A lysine stood out from a helix of the target, an archaeal nicotinamide-nucleotide adenylyltransferase, offering both a charged tip and a hydrocarbon stem. Around it lay a small hydrophobic patch, several acidic side chains and a strand, and a minibinder of 73 residues met this surface with two helices.

Target sequence: MTRGLFIGRFQPFHLGHLNDIKNALKEVDELVIGVGSSDEKHTKENPFTVKERIEMMDLVLPNNDIQNYTVFPIPDFHDDKRWVEHIETLVPEFDLVYTGNKWTEKCFKKKYKVKKVKIIKGISSTIIRHKMIKNQDWKAIVPKETADYIKKINGVRRVKRINSKSK

Starting binder: MKKISKEEFKKIELRFEKKSQNKIQLIFFKIAQVKKGENLKESIEDLIDYILSLLRYIASYLIIAKIFKLQHG

Backbone model:
Amino acid sequence: MTRGLFIGRFQPFHLGHLNDIKNALKEVDELVIGVGSSDEKHTKENPFTVKERIEMMDLVLPNNDIQNYTVFPIPDFHDDKRWVEHIETLVPEFDLVYTGNKWTEKCFKKKYKVKKVKIIKGISSTIIRHKMIKNQDWKAIVPKETADYIKKINGVRRVKRINSKSK
Amino acid sequence: MKKISKEEFKKIELRFEKKSQNKIQLIFFKIAQVKKGENLKESIEDLIDYILSLLRYIASYLIIAKIFKLQHG
């Protein structure tokens, strides 16, 4: 049995994340999904709570016939060397790491095989949040379930309100 | 009530197992936050909310499971 680790903030969960998860599961039997910055919420970079981010995945992944995953909240830790050790105490043992983040790759490559995920041009959480602020079509680059959930919780209004407070 | 096929119920059951696991992980995460003592009031409110969320989800599943059982004898 091979287990991968995929860490992301999922602010929000989007089609790039779904694609990354699908590709990882072609190579591994199970995927541990770490929700980074799980303590962060209601900020410009982290508008959604850890509960909301996990709910997005729980709505999307089963509808895509993906059942071989487990989700673990990962709080922030400010020491690169200890961050990997801390994650090892929080999640099941894993064999390799999937990431598109250079900092995550740097932290894990000292001990683990790291496979880079392909970044889909035009799809990122930052782009999605910007589209929400600008009343542009953000729904086109997220799964339907993510879009429906964000509308249910008034997420666009939240993102706009948070960004109106910035100096 | 629409009749739930055996295949549809298997998918509902798998979703319940996975989503309940994730709700439990959230509860453990929030217990750890309460133990730290930072933002204690908010952390306790979140913990209560997470526990209630799990309980409501279990209740919803049990209702669906009972309906399925009645539909199939």

The binder's first helix ran along the target's helix and strand, while its second faced that lysine, Lys51, and the target's loop residue Lys41. Each variant was compared with its parent, the best design up to that point. All structures and effects described here came from computation, and none from experiment.

The first replacement was lysine 19 to methionine, in the binder's first helix, where the lysine had formed a salt bridge with target Glu55 and rested against Asp58. Predicted affinity was compromised. Methionine still touched Asp58, and binder Lys23 took over the bridge, so the contacts did not readily explain the loss.

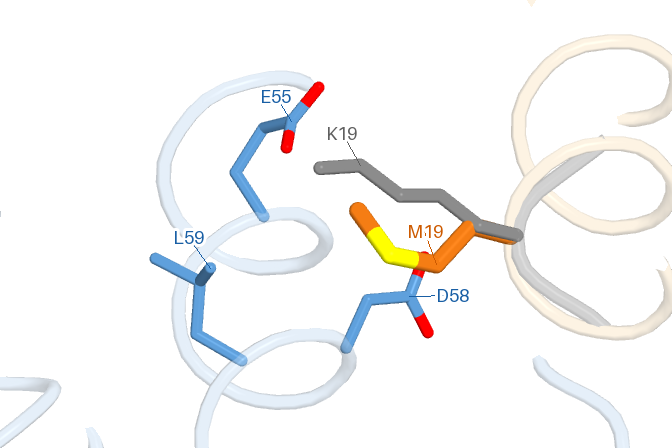
Lysine 19 to methionine, with the old side chain gray, the new one orange, and target Glu55, Asp58 and Leu59 blue. These views use one predicted model apiece and draw its polar contacts as dashes; a bond that most other predictions lack is treated as absent in the text.

Tyrosine 50 to phenylalanine altered a ring on the second helix that lay against target Lys51. The variant was predicted to lose much of its affinity. No reliable binding arrangement emerged, suggesting that the hydroxyl mattered, although no hydrogen bond to the target had been assigned to it.

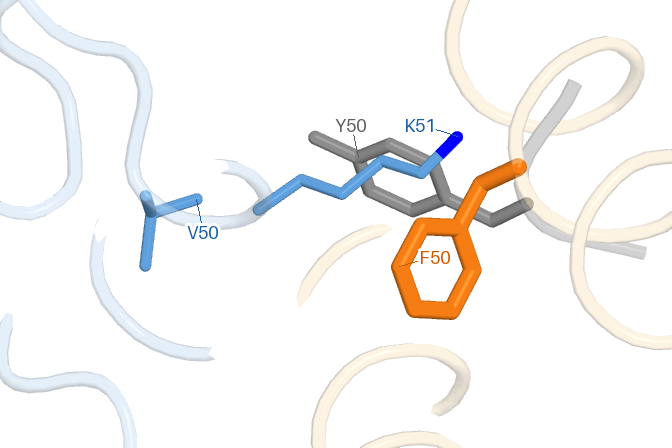
Tyrosine 50 to phenylalanine, overlaid on the parent's pose beside target Val50 and Lys51.

Lysine 19 to valine again removed the side chain that met target Glu55 and Asp58. In the model, this binder engaged the target far more tightly, and it became the parent. Valine lay against Asp58 and binder Lys23 bridged to Glu55, while binder Arg56 approached target Lys51 and binder Asn22 lost contact with target Ile54. Since methionine had produced the same new bridge, the advantage probably lay in valine's short, branched shape.

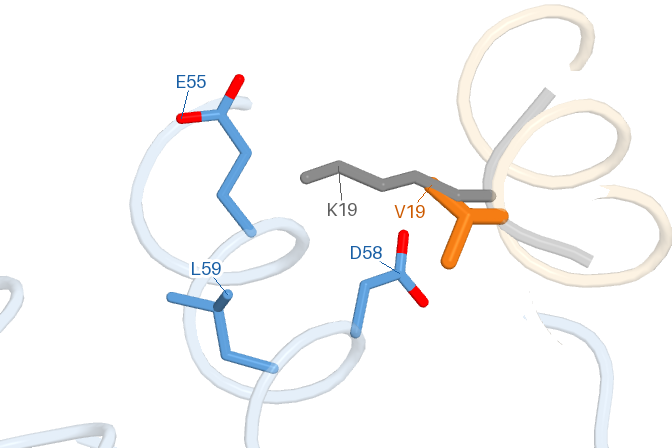
Lysine 19 to valine, with target Glu55, Asp58 and Leu59.

Aspartate 46 to asparagine neutralized a second-helix residue that had paired with target Lys41. With this replacement, binding was expected to be far poorer. The binder could no longer be placed with confidence. Because the amide nearly preserves the shape of the acid, the lost charge was the likely cause.

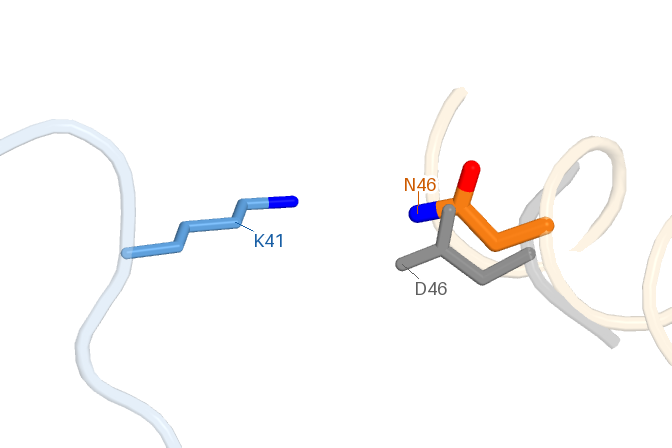
Aspartate 46 to asparagine, with target Lys41.

Serine 53 to arginine enlarged a second-helix residue that had only grazed target Lys51 and Glu55. It pushed predicted binding sharply downward. The arginine brought its positive charge close to Lys51, and although binder Arg56 no longer sat near that lysine, repulsion or crowding from position 53 presumably cost more.

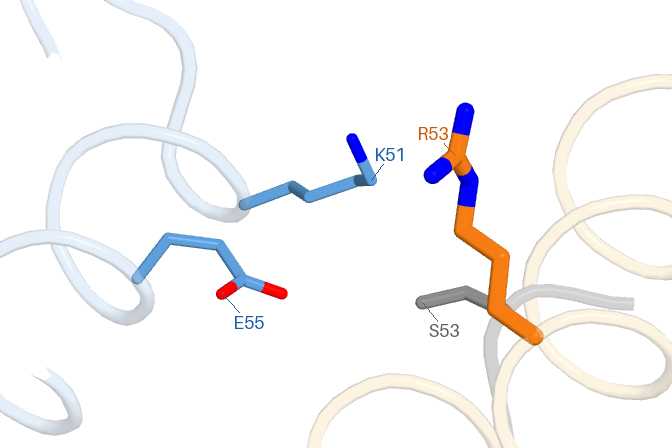
Serine 53 to arginine, with target Lys51 and Glu55.

One variant combined leucine 14 to tyrosine, lysine 23 to arginine and glutamate 42 to serine. The leucine had brushed target Gln67, and the other two had formed salt bridges with target Glu55 and Lys41, respectively. Judged against the parent, the set conferred diminished binding in the model. Tyrosine lay against Gln67 and arginine kept its bridge, but serine scarcely reached Lys41. Binder Lys18 gained a hydrogen bond to the Gln67 backbone, and binder Asn22 traded one to the backbone of target Val71 for contact with Ile54. The lost salt bridge may have outweighed the gains, though no replacement was isolated.

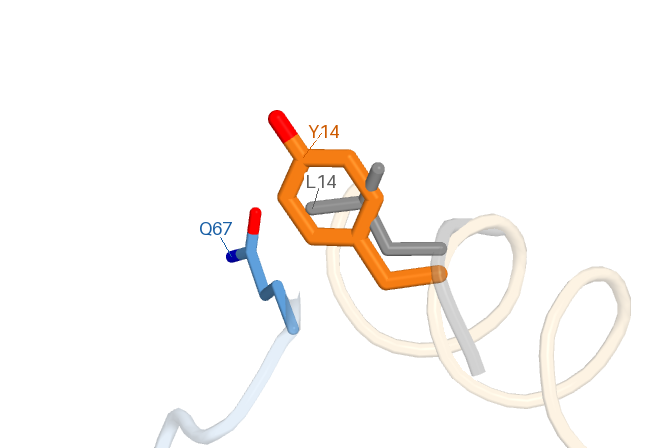
Leucine 14 to tyrosine, with target Gln67.

Glutamine 25 to asparagine shortened a first-helix side chain that rested on Phe72 of the target's strand. Predicted affinity improved, and the replacement was carried forward. Asparagine kept that contact and added a hydrogen bond to the backbone of target Val71. The shorter side chain apparently held its amide at a better distance from the strand.

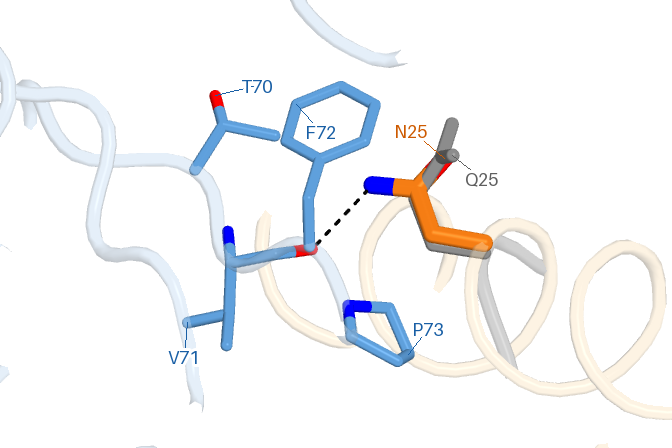
Glutamine 25 to asparagine, with target Thr70, Val71, Phe72 and Pro73.

Lysine 18 to arginine changed a first-helix residue that leaned on target Tyr69. The variant was expected to keep about the parent's affinity and was not adopted. Arginine retained the contact and formed hydrogen bonds to target Thr70 and the backbones of Gln67 and Tyr69. Such bonds may do little more than replace those made with water.

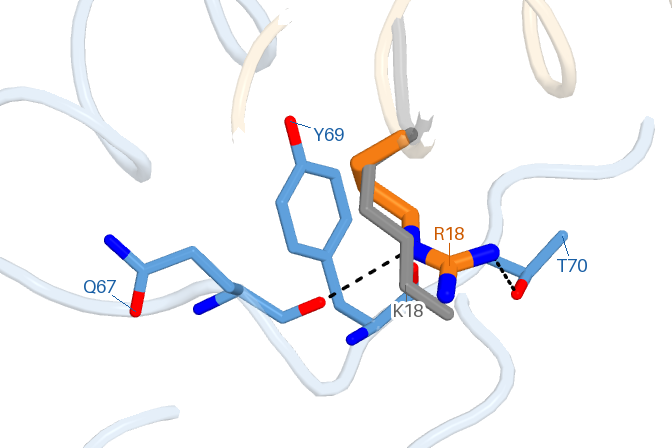
Lysine 18 to arginine, with target Gln67, Tyr69 and Thr70.

Glutamate 13 to lysine reversed a first-helix charge that had no lasting contact with the target. The modelled binder engaged the target about as tightly as the parent, which was retained. Lysine found no steady partner either, consistent with a position outside the interface.

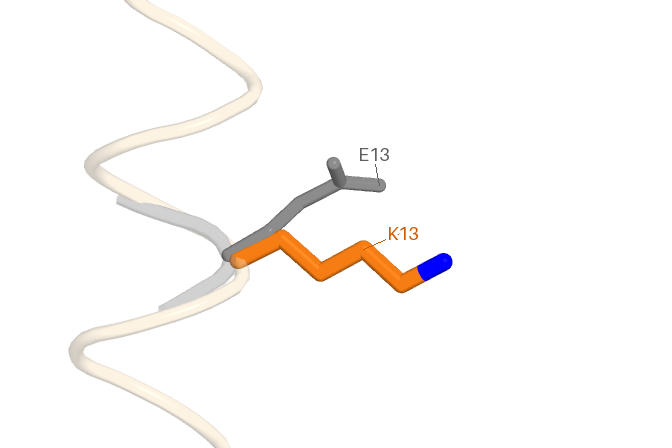
Glutamate 13 to lysine, with no target residue near enough to be drawn.

Leucine 26 to methionine concerned a first-helix residue nestled against target Val50, Lys51 and Ile54. Once it was made, binding was predicted to be much poorer. Methionine kept Val50 and Ile54 but exchanged Lys51 for target Pro73, and the bridge from binder Asp46 to target Lys41 disappeared. The branched leucine probably seated the binder in a way that a flexible chain of similar size could not.

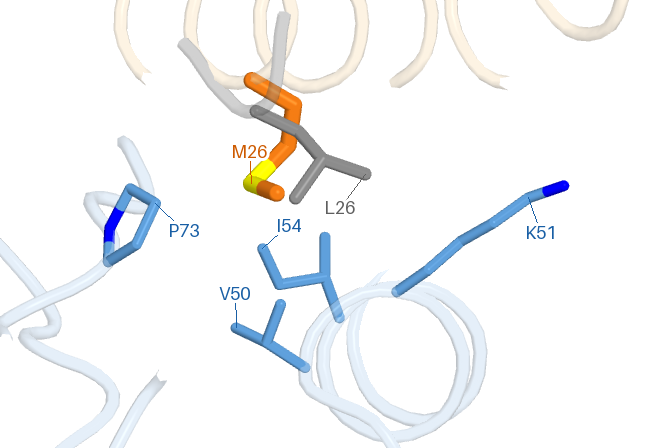
Leucine 26 to methionine, with target Val50, Lys51, Ile54 and Pro73.

Asparagine 22 to phenylalanine, leucine 26 to valine and glutamate 42 to leucine came together. The asparagine had hydrogen-bonded to target Asp58 and the Val71 backbone, the leucine had covered the hydrophobic patch, and the glutamate had paired with target Lys41. The combination drove computed binding steeply downward, and no dependable pose remained. Lost polar bonds, added bulk at 22 and reduced reach at 26 could each have contributed.

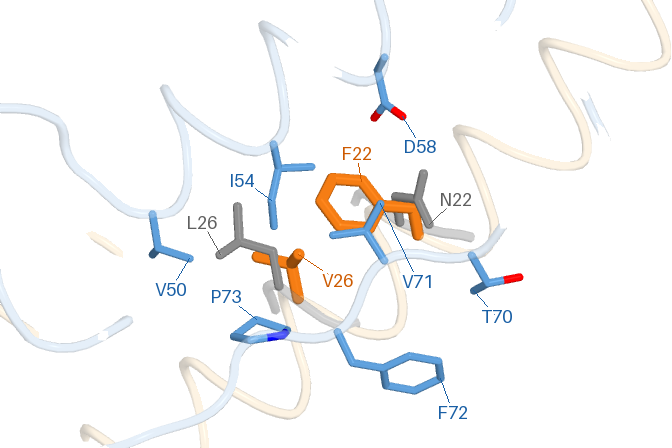
Asparagine 22 to phenylalanine and leucine 26 to valine, overlaid on the parent's pose near target Val50, Ile54, Asp58 and Val71.

Aspartate 49 to glutamate lengthened the second-helix acid that paired with target Lys51. Relative to the parent, it conferred essentially no change in predicted binding and was not kept. Glutamate made only glancing contact with the lysine, which suggested that this particular salt bridge contributed little.

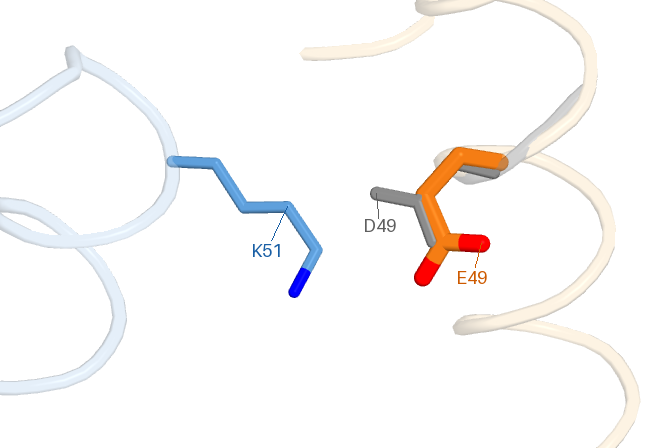
Aspartate 49 to glutamate, with target Lys51.

Another variant joined asparagine 22 to arginine, lysine 23 to glutamate and asparagine 25 to aspartate. Both asparagines had bonded to the backbone of target Val71, the first also to Asp58, and the lysine had paired with target Glu55. Predicted affinity was severely compromised, and the model settled on no trustworthy complex. Placing an acid near Glu55 while removing both amides plausibly spoiled the fit, but the effects could not be separated.

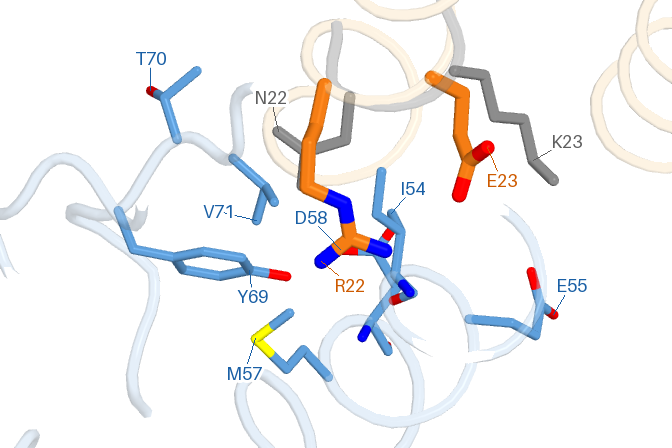
Asparagine 22 to arginine and lysine 23 to glutamate, overlaid on the parent's pose near target Ile54, Glu55, Asp58 and Val71.

Serine 53 to aspartate put an acid where the serine had lightly touched target Lys51. The variant was predicted to retain roughly the same affinity, and the parent stayed. Aspartate lay against Lys51 but also near target Glu55, so attraction and repulsion may have cancelled.

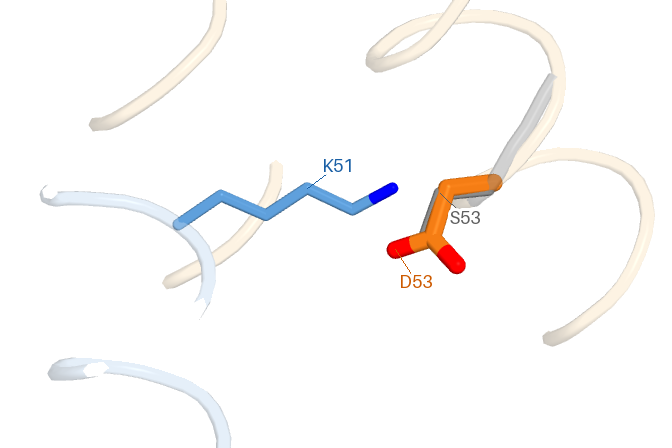
Serine 53 to aspartate, with target Lys51.

Asparagine 25 to glutamate replaced the amide that bonded to the backbone of target Val71 and touched Phe72. With this change, binding was expected to be far weaker, and the binder's placement became uncertain. Glutamate has the length of the earlier glutamine, but its charged side chain cannot donate a hydrogen bond, which probably made it a poor neighbour for the strand.

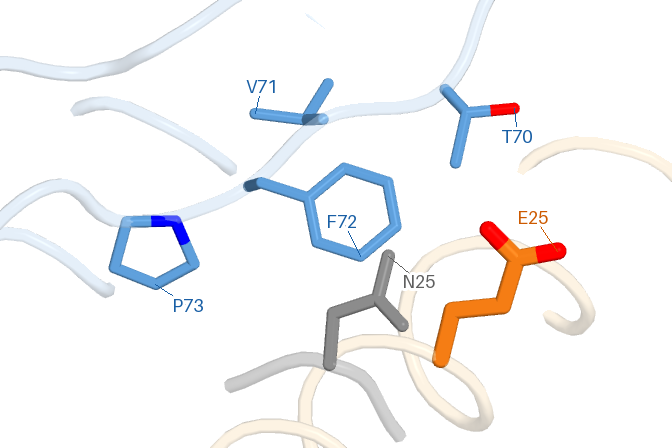
Asparagine 25 to glutamate, with target Thr70, Val71, Phe72 and Pro73.

Lysine 18 to arginine and serine 53 to aspartate were combined with lysine 30 to glycine. Binder Lys18 had rested on target Tyr69, binder Ser53 had skimmed target Lys51, and Lys30, on the binder's first helix, had lacked a steady partner. Together they pushed predicted binding upward, and all three were kept. Arg18 and Asp53 repeated their earlier contacts, while Gly30 made no lasting ones. The first two had been neutral singly and the glycine was never tried alone, so the gain could not be assigned to any one of them.

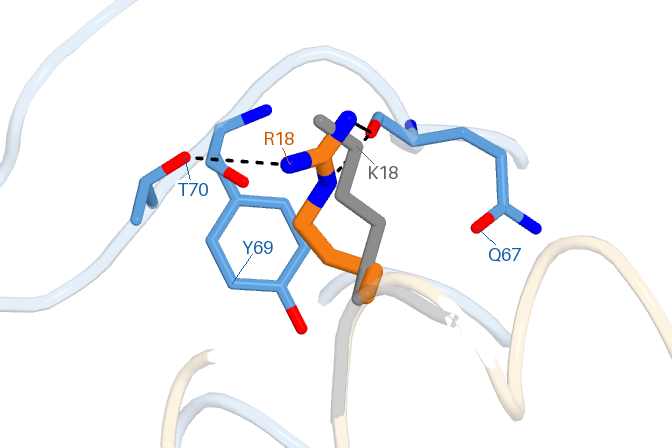
Lysine 18 to arginine in the combined variant, with target Gln67, Tyr69 and Thr70.

The best design thus carried Arg18, Val19, Asn25, Gly30 and Asp53, and was predicted to bind far better than the starting binder.

Its sequence: MKKISKEEFKKIELRFERVSQNKINLIFFGIAQVKKGENLKESIEDLIDYILDLLRYIASYLIIAKIFKLQHG

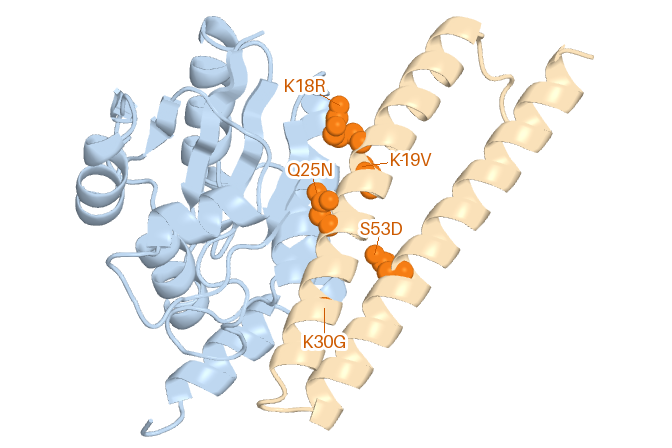
The final complex, with the target pale blue, the binder pale orange and the side chains that differ from the start as orange spheres.

The predictions favored a binder whose first helix presented compact side chains of well-matched shape: valine at 19 against target Asp58, asparagine at 25 beside the backbone of target Val71, and leucine at 26 over target Val50, Lys51 and Ile54. Around them, binder Asn22 and Arg18 bonded to the strand, binder Lys23 paired with target Glu55, and binder Phe29, never varied, covered target Val50 and Pro73. On the second helix they favored tyrosine at 50 against target Lys51 and acids facing target Lys41, with firmer evidence for position 46 than for 42. Binder positions 13 and 49 tolerated the replacements tried. The choices to avoid, by these predictions, were methionine at 19 or 26, glutamate at 25, arginine at 53, and loss of either the charge at 46 or the hydroxyl at 50.